The target is a cyclophilin-like domain-containing protein from Pseudomonadota.

Target sequence: MKIRIDVSGGPVTATLDNNDSSIDFVKQLPMKLTLDDYASTEKISVLPEQLSTQGAPAGFTPSAGDIAFYAPWGNLAIFHKGFKYSSDLIKLGRIDSGLGILARPGSLEVTITLVDE

Starting minibinder: QERELKLPKNPDTAIRDFLYFSSKRGFYPKNLDKVALDWAERLFIKAGGKKSLPMSEFFKVADEVIEKYRNQ

Co-folded model of the target and the binder:
């Protein structure tokens, strides 16, 4: 499943994994989000609705370019740097191009859409 | 009214959660793990068995911990 993230200075493109959490995320598209900084490692935004955690691993160790859902806070997280192992973090997919656009400091207004076909 | 956040269930969640509040205050402790776990313990006590608190309470407890460790 491919998505497009429209933001000033880009588009950003990504590919989502085929799991229950990612399918639930796609069902909420299109969406407008304000992406806020989480430390210097990621951009985050609370999603309109929770995603299914069924079948998800207990957690994982994120790398730059990973797209994830942090279940305890119900937020999307896009990593532009790595972070240590995090429980209740579910990988949704990865950024294909434009990661550097998302890495700039400050809040970003984005529109996320599913790419047809 | 105010967004409520679930309390961290385990140490790595506590560390991740604390880093959000710490970074918003510009505070970067030498031993993040130790400071975050102290923060989580205080937060748990404040919650009194509740599973969530308003975000403002997470910040208030973070400010207490930041003051404790500021000169370390």
């Amino acid at each position: 499943m491919k998505i497009r993230i429209d933001v000033s200075g880009g588009p950003v493109t990504a590919t989502l994994d085929n799991n229950d959490s990612s399918i639930d995320f796609v069902k909420q598209l299109p969406m407008k989000l304000t992406l806020d900084d989480y430390a210097s490692t990621e951009k985050i935004s609370v999603l309109p609705e929770q995603l299914s955690t069924q079948g998800a691993p207990a957690g994982f160790t994120p790398s730059a370019g990973d797209i994830a859902f942090y279940a305890p806070w119900g937020n999307l997280a896009i990593f532009h740097k790595g972070f240590k192992y995090s429980s209740d973090l579910i990988k949704l997919g990865r950024i294909d191009s434009g990661l550097g656009i998302l890495a700039r400091p400050g809040s970003l207004e984005v529109t996320i859409t599913l790419v047809d076909e | 009214q105010e967004r409520e956040l679930k309390l961290p269930k385990n140490p790595d969640t506590a560390i991740r959660d604390f880093l959000y509040f710490s970074s918003k205050r510009g505070f970067y402790p030498k031993n993040l793990d130790k400071v975050a776990l102290d923060w989580a313990e205080r937060l748990f006590i404040k919650a009194g068995g509740k599973k969530s608190l308003p975000m403002s309470e997470f910040f208030k407890v973070a400010d207490e911990v930041i003051e404790k460790y500021r000169n370390q």

All structures and binding outcomes here are computed predictions, not measurements.

In round 1, the R16E variant is compared with the starting design, our reference (the best design so far), and its predicted binding is worse. R16, on the binder's first helix, forms a salt bridge with target E42, lies against Y38, Y70 and F83, and hydrogen-bonds to Y38 through its own backbone. The variant has no reliable bound structure. A reasonable inference is that glutamate puts like charges together and covers less of the aromatic surface.

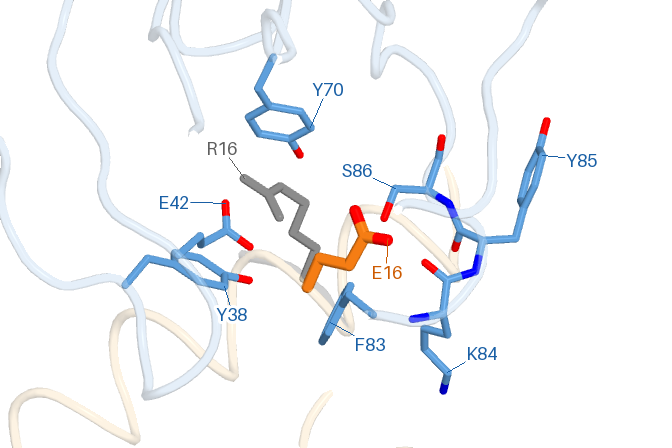
R16E overlaid on the reference pose, with the old side chain gray, the new one orange and target residues, including Y38, E42, Y70 and F83, blue. Here and below, any dashes link polar atoms that lie close in one sampled model; the discussion ignores those that don't recur across predictions.

Round 2 tests I15F/S23E, and the computed verdict is beneficial. Both positions lie on helix 1. Where I15 only grazes target K84, F15 rests against both F83 and K84, as a broad ring can. E23 keeps serine's contact with target A39 and adds a hydrogen bond to its backbone. Nearby, binder D17 gains a hydrogen bond to target W73 but loses its packing against Y70, and binder R16 loses contact with F83. Either mutation could supply the gain, and both enter the new reference.

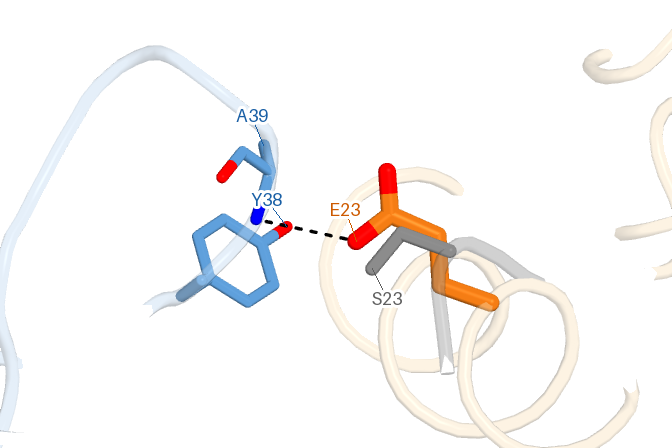
S23E beside target Y38 and A39.

If the binder is given R3M/D17V, as in round 3, it is expected to bind worse. In the reference, loop residue R3 hydrogen-bonds to the backbone of target W73, while D17 on helix 1 hydrogen-bonds to target Y70 and W73. Neither new side chain can make such bonds. Leaving the polar groups of those two rings unpartnered may be costly, but the variant's placement is uncertain and the mutations cannot be separated.

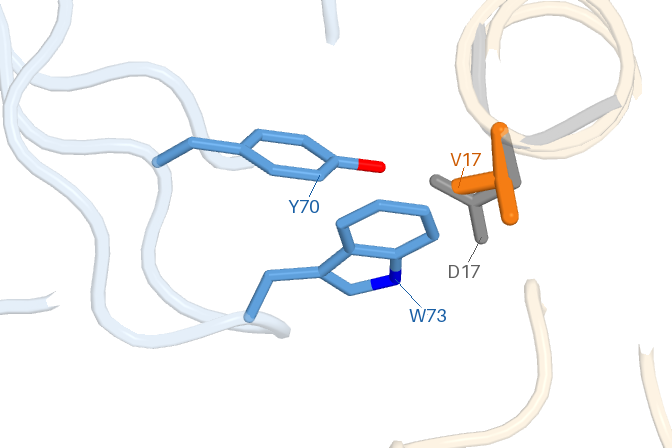
D17V overlaid on the reference pose, with target Y70 and W73.

In round 4, R3P/D12E/E23D is set against the reference, and its predicted binding is far worse. D12, on helix 1, sits against target S86 and S87 and hydrogen-bonds to both the side chain and backbone of S87. No dependable complex emerges for the variant. The acidic swaps preserve charge but alter reach, toward target S87 and A39 respectively, while proline removes the arginine that meets W73 and constrains the loop. Any of these could contribute.

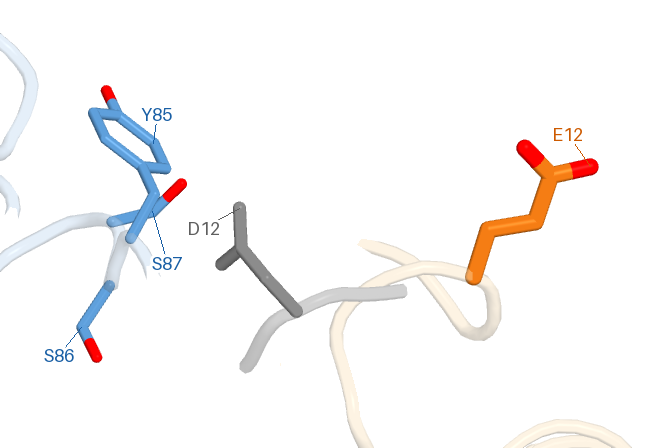
D12E superposed on the reference pose, near target Y85, S86 and S87.

For D12S/F21Y in round 5, the modelled verdict is strongly detrimental. Serine may be too short to reproduce the bonds from D12 to target S87. F21, further along helix 1, lies against target W73, and tyrosine adds a hydroxyl that would need room and a partner. Without a trustworthy structure of the variant, both explanations remain open.

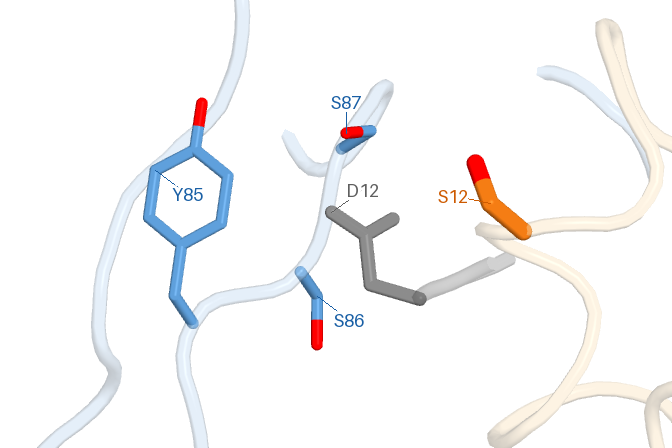
D12S overlaid on the reference pose, near target Y85, S86 and S87.

Given R3Q/F15M/Y20R in round 6, the binder is predicted to bind far worse. Helix 1 gives up two rings: F15, which meets target F83 and K84, and Y20, which meets Y38 and W73. The loop also loses the arginine bonded to the W73 backbone. The variant cannot be placed with confidence, though flexible chains may well substitute poorly for flat rings on this aromatic surface.

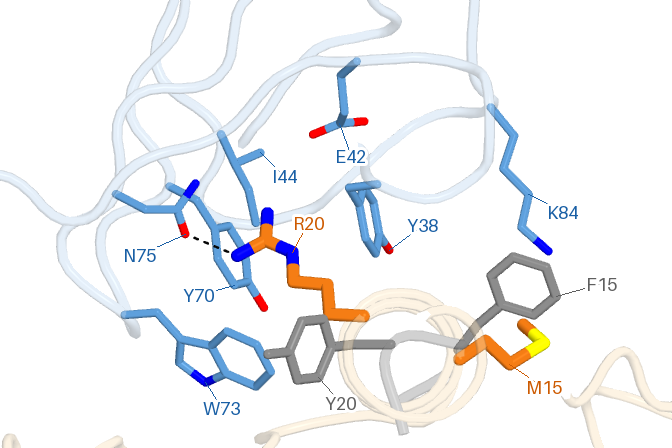
Y20R and F15M among target residues including Y38, I44, W73 and K84.

Round 7 compares R3L/F15Y/R16L with the reference, and computed binding is far worse. Leucine at position 16 cannot pair with target E42, and leucine at position 3 offers no side-chain donor to the W73 backbone. Tyrosine retains the ring that faces target F83 and K84. The bound arrangement is unresolved, but round 1 makes the loss of R16 a natural suspect.

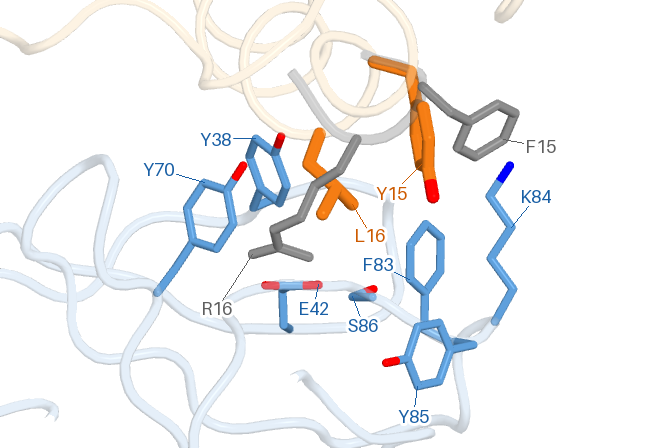
R16L and F15Y with target residues including Y38, E42, Y70, F83 and K84.

Round 8 tests L5V alone, and the predicted effect is detrimental. L5, on the binder's first strand, leans on target W73, and valine does too. Binder D17 and M55 pick up packing against target Y70 and W73 respectively, while the salt bridge from binder D33 to target K84 disappears. The shorter, branched side chain may shift how the binder sits, although the contacts do not settle the cause.

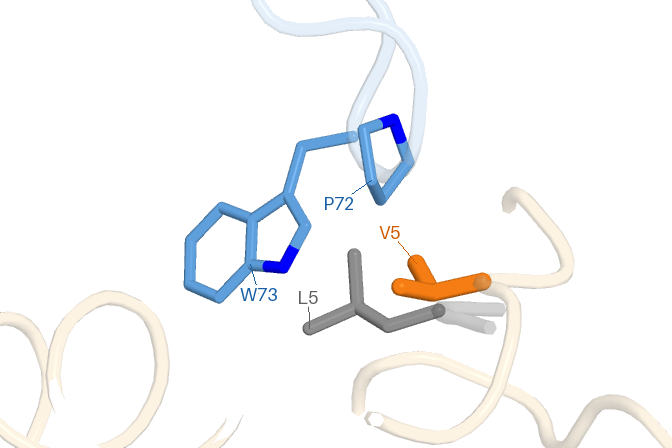
L5V next to target P72 and W73.

If the binder receives R3Y/E23M, as in round 9, its modelled binding is far worse. Both original residues hydrogen-bond to the target's backbone, R3 at W73 and E23 at A39. Methionine lacks glutamate's carboxylate, and tyrosine puts a bulky ring in place of a flexible, charged chain. With no reliable complex to inspect, we cannot divide the blame.

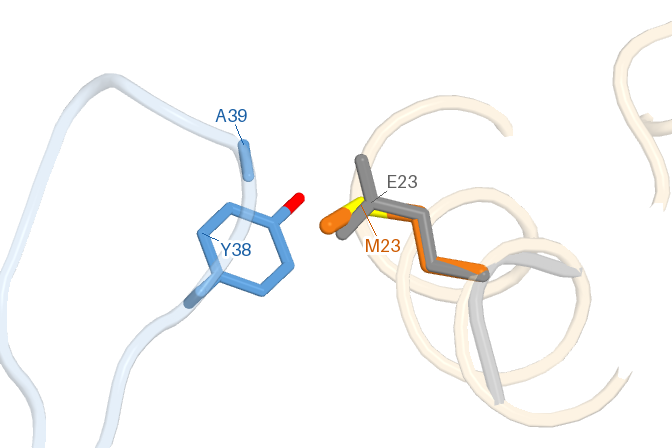
E23M superposed on the reference pose, beside target Y38 and A39.

In round 10, L19S is weighed against the reference, and its predicted binding is worse. From helix 1, L19 covers a largely nonpolar patch made of target Y38, A39 and F83. The variant's position on the target is uncertain, but the single mutation suggests that a small polar side chain leaves too much of this patch uncovered.

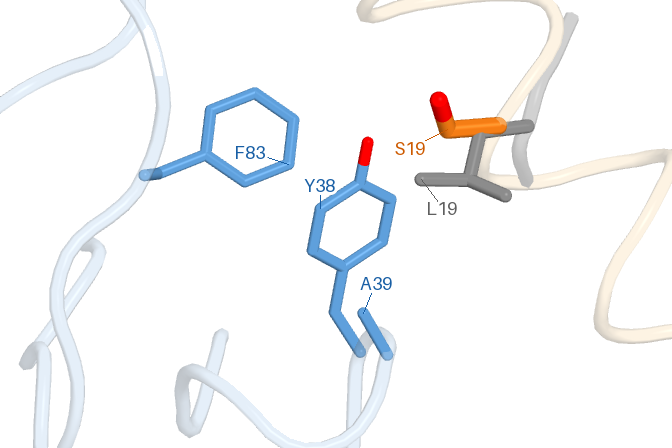
L19S with target Y38, A39 and F83.

For round 11, L5F/D12F/R16Q, the computed verdict is strongly detrimental. Three parts of the interface change together. A larger ring replaces the leucine on target W73, a nonpolar ring replaces the aspartate bonded to S87, and a neutral amide replaces the arginine paired with E42. No convincing complex results. The lost polar interactions are plausible causes, though no mutation is isolated.

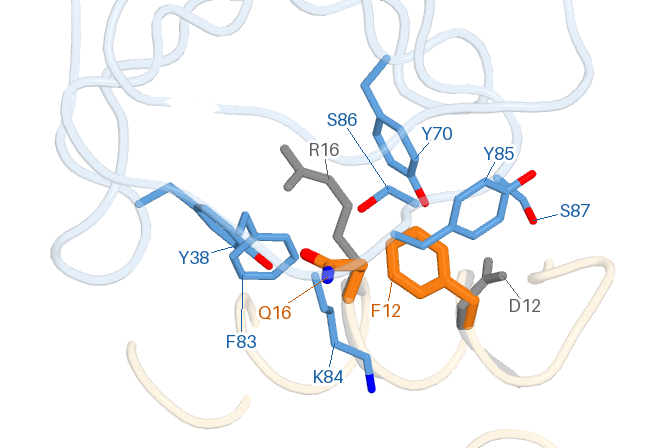
R16Q and D12F overlaid on the reference pose, with target residues including Y38, Y70, F83, S86 and S87.

If R16E is made again, now on the I15F/S23E reference in round 12, the binder is expected to bind far worse. Here R16 still pairs with target E42 and lies against Y38 and Y70, and the variant again lacks a well-defined placement. The mutations from round 2 evidently do not compensate for reversing the charge next to E42.

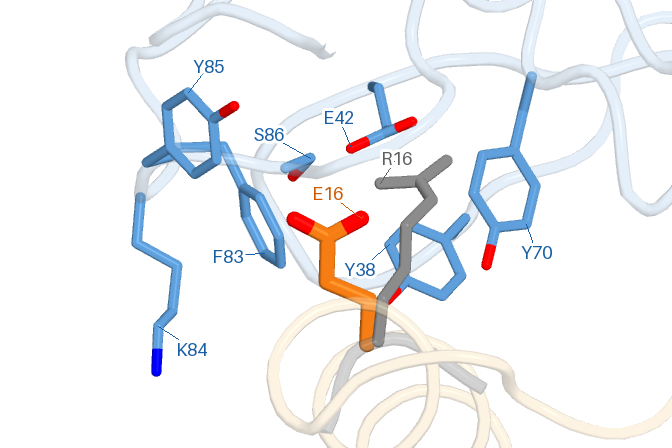
R16E superposed on the reference pose, with target residues including Y38, E42 and Y70.

In round 13, T13Q is compared with the reference, and its predicted binding is far better. T13, on helix 1, only brushes target Y70, S87 and D88. Glutamine lies against Y70 and hydrogen-bonds to D88 and to both the backbone and side chain of S87. Binder R16 also regains contact with target F83. The likely lesson is reach: a longer side chain delivers an amide, both donor and acceptor, to partners that threonine hardly engages. T13Q joins the reference.

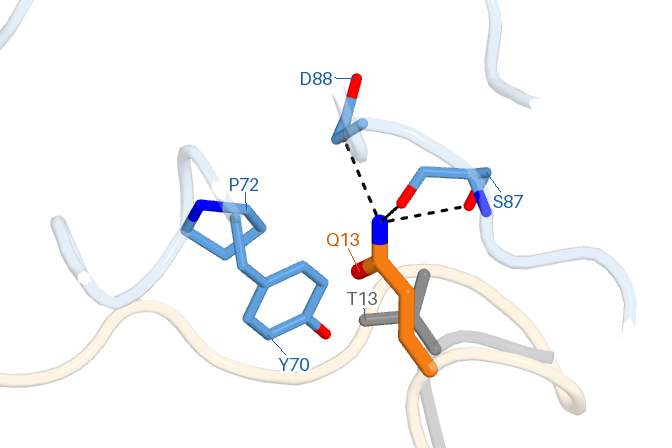
T13Q with target Y70, P72, S87 and D88.

Round 14 tests R3K/L19K/W39F, and the modelled verdict is beneficial. In the loop, K3 keeps the contact that R3 now makes with target V46 but gives up the bond to the W73 backbone. K19 covers target Y38, A39 and F83 as leucine does, presumably using the hydrocarbon stretch that serine lacks. Binder position 39, on helix 2, has no persistent target contact before or after.

Elsewhere, binder K6 gains a backbone-to-backbone hydrogen bond with target P72, and target D36 acquires a hydrogen bond from binder Y20 and a salt bridge from binder K24. Binder E23 loses its bond to the A39 backbone, so that bond, like the one from R3, appears dispensable here. No single mutation can take the credit, and all three pass into the reference.

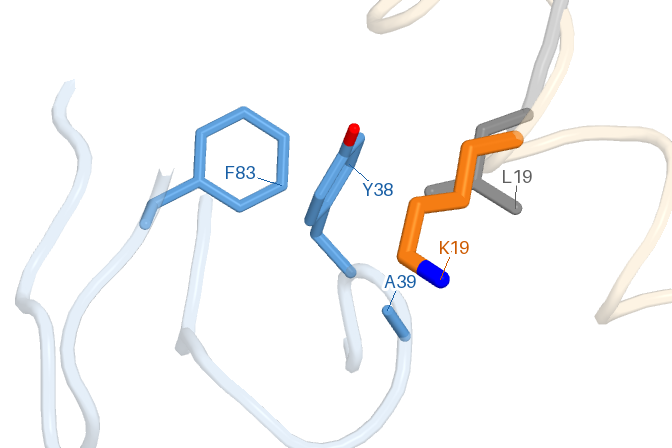
L19K with target Y38, A39 and F83.

Given L5N/Q13N/F15L in round 15, the binder is predicted to bind far worse. Asparagine at position 5 puts a polar group where leucine meets target W73. At position 13 it keeps the amide but shortens the reach toward S87 and D88, and L15 removes the ring facing F83 and K84. Each change could weaken the fit, but the variant yields no reliable structure to show how.

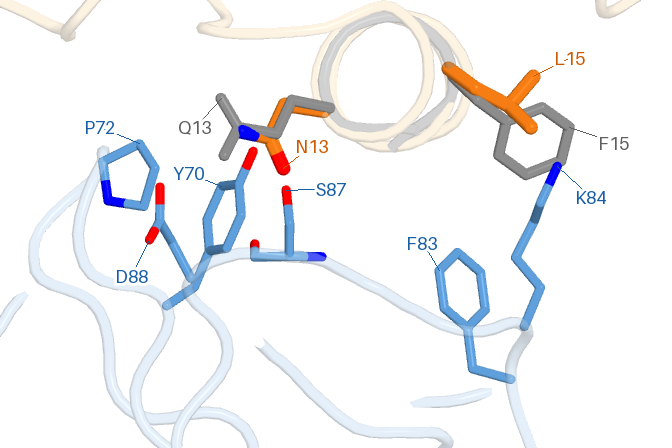
Q13N and F15L overlaid on the reference pose, with target residues including Y70, F83, K84, S87 and D88.

Round 16 sets F15Y against the reference, and computed binding is about the same. Tyrosine rests on target F83 and K84 just as phenylalanine does, and its hydroxyl adds no new bond to the target. This suggests that the loss in round 7 owes more to R3L or R16L, although the background differs. The reference keeps F15.

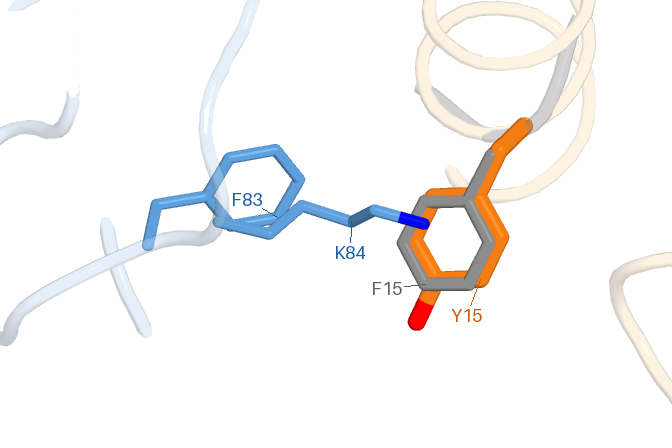
F15Y beside target F83 and K84.

For K9L in round 17, the predicted effect is strongly detrimental. K9, in the loop before helix 1, forms a salt bridge with target D88, whereas leucine makes no lasting contact with the target. Since nothing else is mutated, the lost charge pair is the simplest explanation.

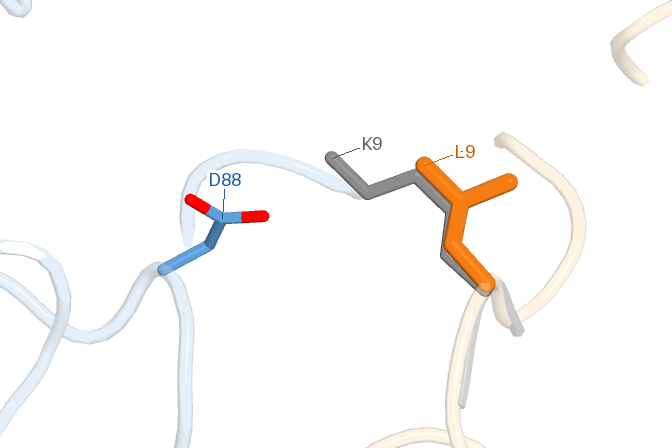
K9L near target D88.

The best design overall is the reference from round 14. It carries R3K/T13Q/I15F/L19K/S23E/W39F, has a confidently modelled interface, and is predicted to bind far better than the starting design.

Final minibinder: QEKELKLPKNPDQAFRDFKYFSEKRGFYPKNLDKVALDFAERLFIKAGGKKSLPMSEFFKVADEVIEKYRNQ

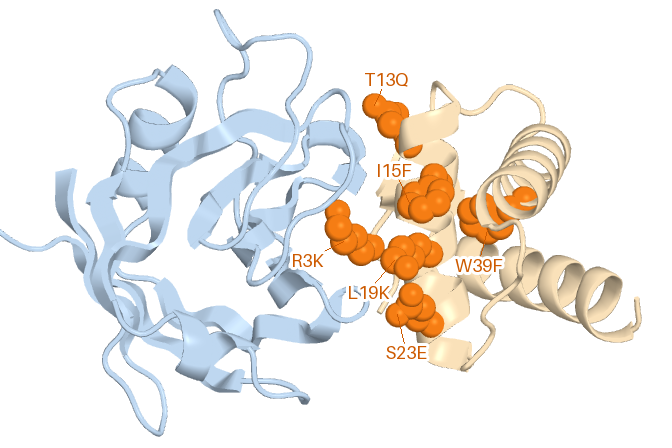
The whole final complex, with the target pale blue, the binder pale orange and the side chains that differ from the start as orange spheres.

The predictions favor a binder whose first helix covers the target's aromatic residues while polar side chains reach the groups around them. The clearest evidence comes from single mutations, which support arginine at 16 for target E42, lysine at 9 for D88, and glutamine at 13 for Y70, S87 and D88. They also favor leucine over valine at 5, against target W73. At 15, phenylalanine and tyrosine serve about equally against F83 and K84. Position 19 appears to need enough hydrocarbon to cover Y38, A39 and F83, which leucine or lysine can supply.

With less certainty, since these positions change only alongside others, the predictions favor keeping binder D12 for target S87, D17 for Y70 and W73, and the rings of Y20 and F21 against W73. They disfavor an acid at 16, leucine in place of the charge at 9, and a small polar residue at 19. Swaps that keep a polar group but alter its reach, as at 12, 13 and 23, also deserve caution.